The starting design is a 93-residue helical minibinder against a leucine-rich repeat-containing N-terminal plant-type domain-containing protein from Hibiscus trionum.

Target sequence: MQLSAFLFLSTMAVCMENNDDPLFQLNDDVLGLIAFKSRIKDPFSYLDSWDEDDSSSCSWRFVRCNPFNGRVLEISLNGLGLSGKIGKGLQKLKYLKVLSLVHNDFNGSIDKLGSVRTYI

Starting design: DFFERIYKKVEELSKTKSIDEIIEYFEKNYGKGKHKEFVSQVIRALEFVLELGPERLLNILQKQREKAYKSPEQRRFLSFIIKIVKIILKKNN

All structures and effects on binding described here are computed estimates, not measurements.

The binder's third helix lays Phe48 and Leu52 on a largely nonpolar patch of target Leu26, Leu31, Gly32, Ile34 and Ala35, flanked by salt bridges. Its fourth helix follows the target loop from Glu52 to Asp54, and its fifth meets the loop from Phe24 to Leu26. Mutations always refer to the binder.

## Design 1: F48T/N59H

Binder Phe48 rests against target Leu26, Leu31, Gly32 and Lys92, while Asn59 only grazes target Glu52. In the prediction, F48T/N59H seems to hurt binding severely. Thr48 keeps target Leu31 and hydrogen-bonds to Lys92, and His59 bonds to target Asp53. These polar contacts probably cannot replace a ring covering the nonpolar patch. The starting design remains the running best.

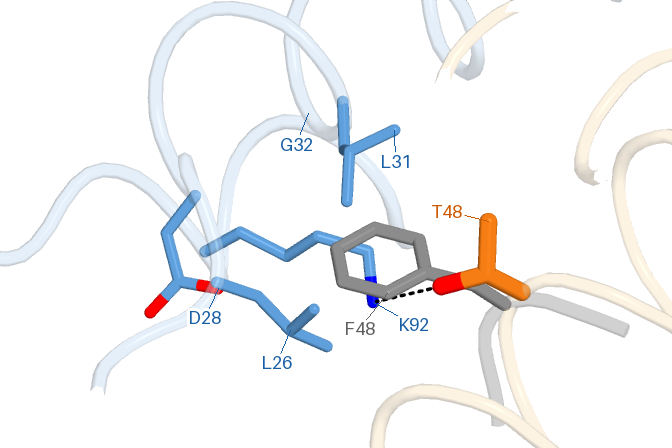
F48T near target Leu26, Leu31, Gly32 and Lys92, with the old side chain gray, the new one orange and target residues blue. Dashes in these pictures mark polar contacts in a single prediction; only those that persist from model to model count as bonds in the text.

## Design 2: L61A/K67R

In the fourth helix, Leu61 brushes target Leu26, and Lys67 hydrogen-bonds to the backbone of target Asp53. Applied to the running best, L61A/K67R strongly disfavors predicted binding and is dropped. The binder can no longer be placed reliably, so contacts offer no explanation.

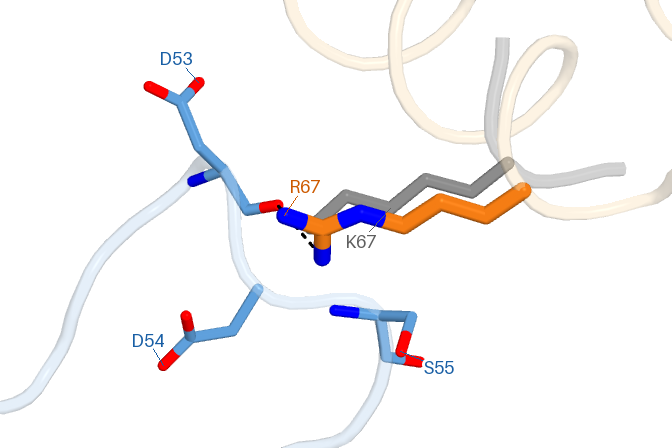
K67R beside target Asp53, Asp54 and Ser55.

## Design 3: L57P/F77W

Binder Leu57 touches target Leu31, and Phe77 lies along target Phe24, Gln25 and Leu26. The modelled interface for L57P/F77W is likely far worse than that of the running best, and the pair is discarded. No dependable arrangement emerges. Proline may break the fourth helix, or tryptophan may crowd the target loop.

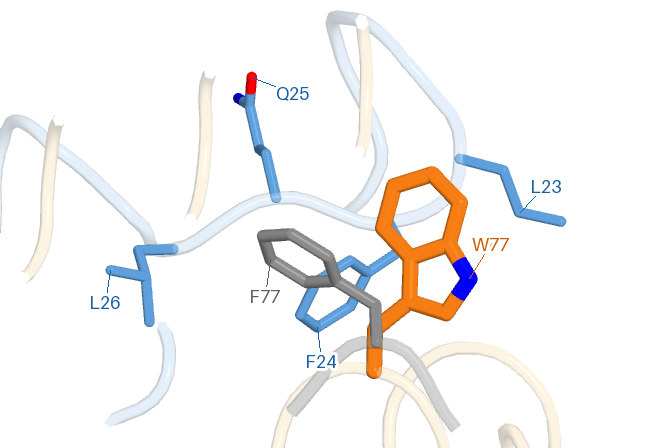
F77W beside target Phe24, Gln25 and Leu26.

## Design 4: R44S

Arg44, in the third helix, forms a salt bridge with target Asp28. Introduced into the running best, R44S produces a predicted gain in binding. Ser44 hydrogen-bonds to target Lys92, against which binder Glu47 now also packs. Removing a bulky positive group near that lysine plausibly outweighs the lost bridge. This design becomes the running best.

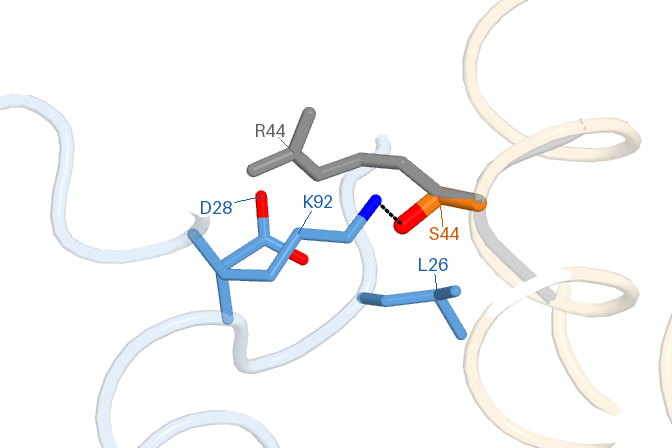
R44S near target Leu26, Asp28 and Lys92, with the old binder overlaid on the new pose.

## Design 5: R56K/I60L

Binder Arg56 pairs with target Glu52, and Ile60 touches target Leu31 and Glu52. As computed, R56K/I60L seems binding-neutral and is not kept. Although the binder shifts, both replacements retain these partners, consistent with their conserved charge and hydrophobicity.

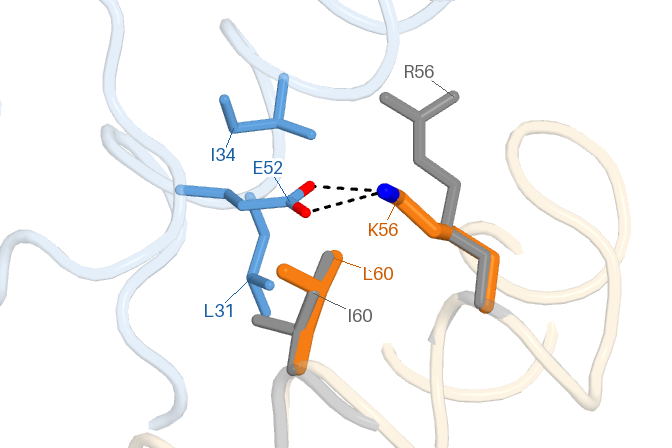
R56K/I60L near target Leu31, Ile34 and Glu52, with the old binder overlaid on the new pose.

## Design 6: D1S

Asp1, at the binder's amino terminus, has no lasting contact with the target. Applied to the running best, D1S is predicted to be neutral and is left behind. Serine finds no partner either.

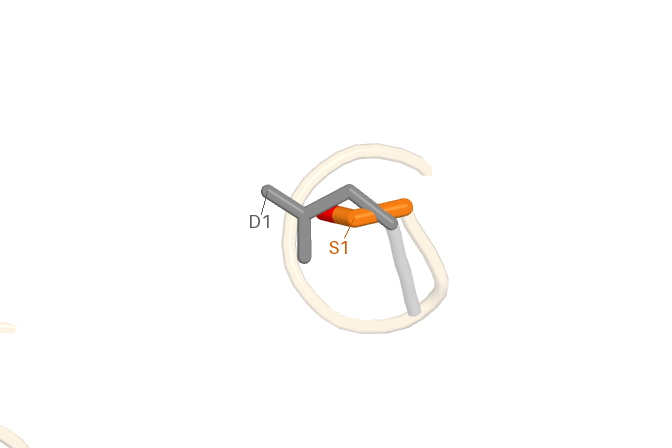
D1S, with the old binder overlaid on the new pose and no target residue close enough to draw.

## Design 7: Q41E

Gln41, in the third helix, leans on target Gln25 and hydrogen-bonds to the backbone of Leu26. The computed interface for Q41E is about equal to that of the running best, which stands. Glutamate preserves both contacts, and its approach to the like-charged target Asp28 apparently costs little.

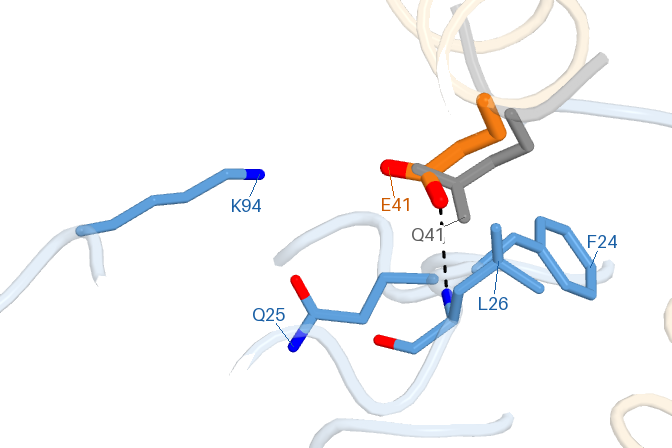
Q41E beside target Phe24, Gln25, Leu26 and Lys94.

## Design 8: E51Y

Binder Glu51 forms a salt bridge with target Arg39 and touches Ala35 and Lys88. E51Y produces no net change in predicted binding and is not retained. Tyrosine keeps the packing, reaches target Lys92 and hydrogen-bonds to Gln91, which may offset the missing bridge.

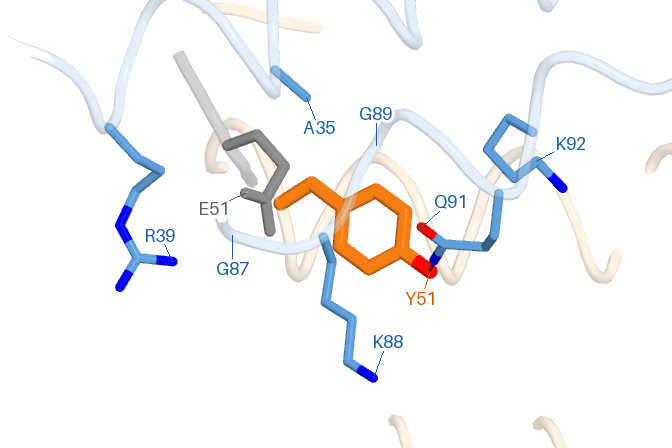
E51Y among target Ala35, Arg39, Lys88, Gln91 and Lys92.

## Design 9: F3Y

Phe3, in the first helix, makes no consistent target contact. F3Y seems binding-neutral in the prediction and is set aside. The added hydroxyl picks up no steady interaction with the target.

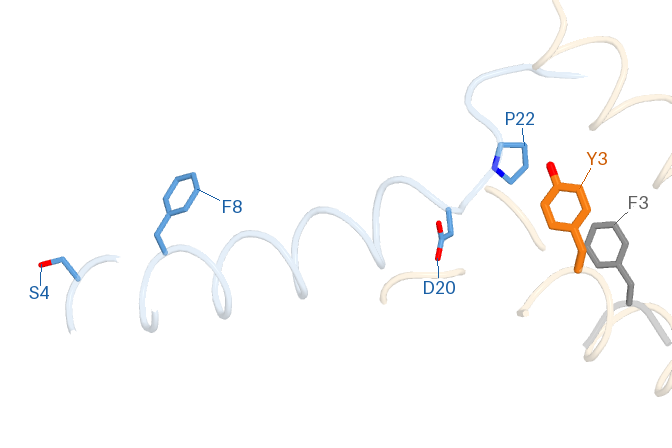
F3Y with target Ser4, Phe8, Asp20 and Pro22.

## Design 10: K34F/E47K

Lys34 sits in a binder loop without a regular target partner, whereas Glu47 forms a salt bridge with target Lys92. Applied to the running best, K34F/E47K disfavors modelled binding and is rejected. The binder shifts, Lys47 scarcely reaches target Lys92, and Phe34 skims target Met16 and Glu17. Charge reversal beside the lysine is the likelier cause, though neither mutation is tested alone.

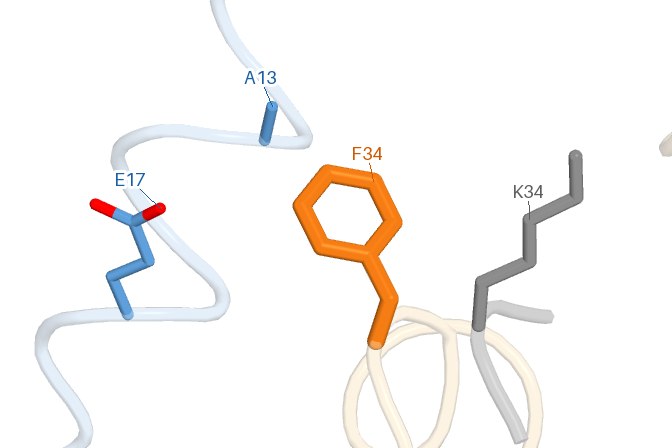
K34F near target Ala13 and Glu17.

## Design 11: F48Y/K67H

Binder Phe48 covers the patch around target Leu31, and Lys67 bonds to the backbone of target Asp53. The predicted interface for F48Y/K67H is likely better than that of the running best. Tyr48 keeps the ring's contacts and adds a hydrogen bond to target Asp28. His67 preserves the backbone bond and rests on target Ser55, while binder Gln64 gains bonds to target Asn27 and the Asp54 backbone. Adding polar bonds without surrendering the ring's packing may explain the gain, but the credit cannot be divided. Both mutations join R44S in the running best.

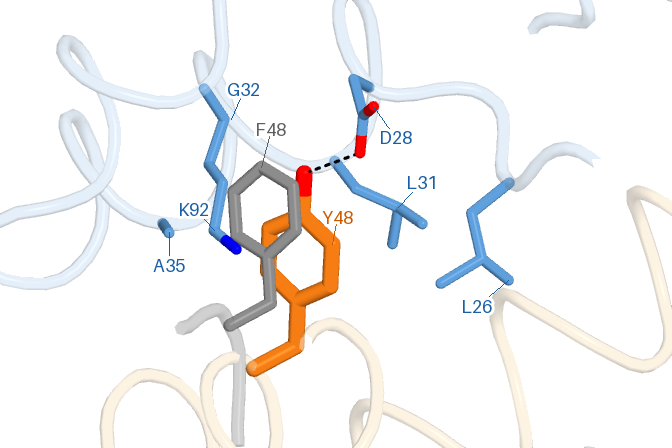
F48Y among target Leu26, Asp28, Leu31, Gly32 and Lys92.

## Design 12: E37D

Glu37 lies in the third helix without steadily engaging the target. Introduced into the running best, E37D leaves expected binding about the same and is not adopted. The shorter acid likewise has no target partner.

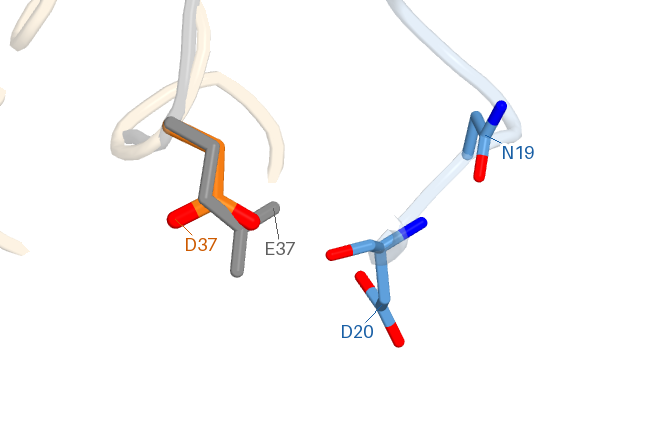
E37D near target Asn19 and Asp20, with the old binder overlaid on the new pose.

## Design 13: E47W/H67Q

Binder Glu47 pairs with target Lys92, and His67 meets target Asp53 and Ser55. As modelled, E47W/H67Q seems binding-neutral, so the running best stands. Trp47 spreads over target Ala35, Lys88, Gly89 and Lys92, and Gln67 reproduces the histidine's contacts. Broader packing perhaps compensates for the lost salt bridge.

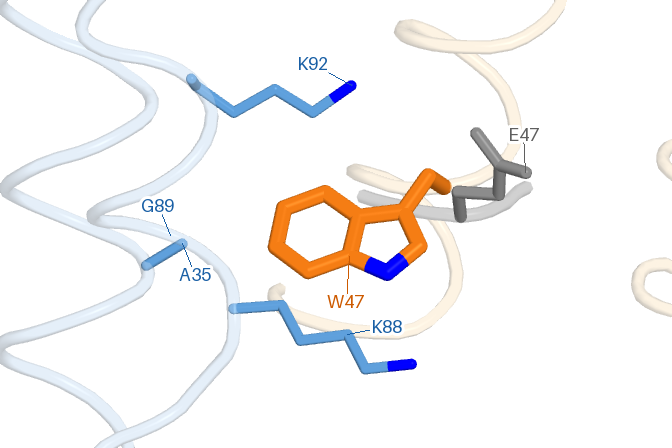
E47W beside target Ala35, Lys88, Gly89 and Lys92.

## Design 14: S44E/Y48F

Binder Ser44 hydrogen-bonds to target Lys92, and Tyr48 to target Asp28. Applied to the running best, S44E/Y48F disfavors predicted binding and is dropped. In a shifted pose, Glu44 bridges to target Lys92 but also presses its negative charge against Asp28. Phe48 still packs but lacks the hydrogen bond. Either the repulsion or the missing hydroxyl could be responsible.

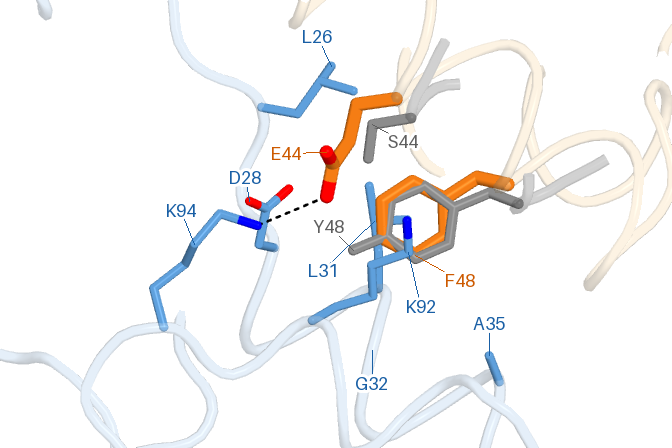
S44E/Y48F among target Leu26, Asp28, Leu31 and Lys92.

## Design 15: F3M/H67F

Binder Phe3 has no stable target contact, while His67 bonds to the backbone of target Asp53 and touches Ser55. The computed interface for F3M/H67F likely matches that of the running best, which is retained. Met3 stays unengaged, and Phe67 trades the hydrogen bond for packing on target Asp54 and Ser55, suggesting that this bond is replaceable.

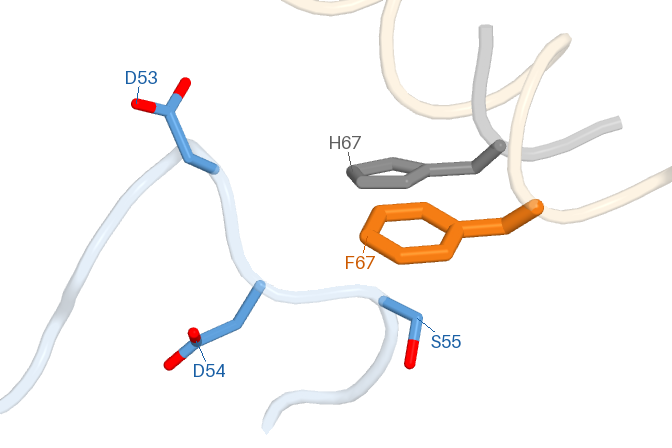
H67F beside target Asp53, Asp54 and Ser55.

## Design 16: Y48L/Q74G

Binder Tyr48 spans the nonpolar patch and bonds to target Asp28, while Gln74, in the fifth helix, bonds to the backbone of target Gln25. Introduced into the running best, Y48L/Q74G produces a predicted loss in binding and is not kept. Leu48 retains only target Leu31 and Lys92, Gly74 hardly meets target Phe24, and the shifted binder loses both Gln64 hydrogen bonds. Reduced coverage at either site may contribute.

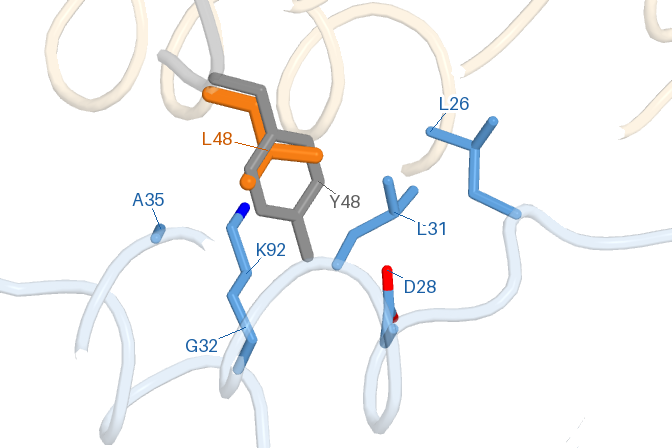
Y48L among target Leu26, Asp28, Leu31, Gly32 and Lys92.

## The resulting interface

The best design overall is Design 11, carrying R44S/F48Y/K67H. It is predicted to bind better than the start, with a confidently modelled interface.

Final design: DFFERIYKKVEELSKTKSIDEIIEYFEKNYGKGKHKEFVSQVISALEYVLELGPERLLNILQKQREHAYKSPEQRRFLSFIIKIVKIILKKNN

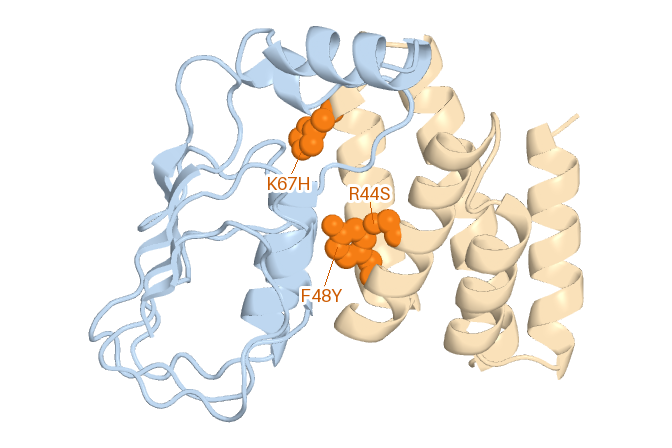
The final complex, with the target pale blue, the binder pale orange and side chains that differ from the start as orange spheres.

The predictions favor an aromatic ring at binder position 48, preferably tyrosine, which covers target Leu26, Leu31 and Gly32 while reaching Asp28. This preference is inferred from paired mutations. At position 44, between target Asp28 and Lys92, they favor small, neutral serine, the only gain traced to a single mutation.

Around this center, binder Leu52, Ile60, Phe77 and Ile81 supply nonpolar packing, and Gln41, Gln64 and Gln74 hydrogen-bond to the target backbone. Positions 47 and 51 accept either an acid facing a basic target residue or a broad aromatic group. Position 56 accepts arginine or lysine opposite target Glu52, and position 67 tolerates histidine, glutamine or phenylalanine.

The changes to avoid, each seen only alongside another mutation, are chiefly a smaller, nonaromatic residue at 48, an acid at 44 and a positive charge at 47. The predictions also weigh heavily against L61A/K67R and L57P/F77W, both of which remove a leucine from the fourth helix.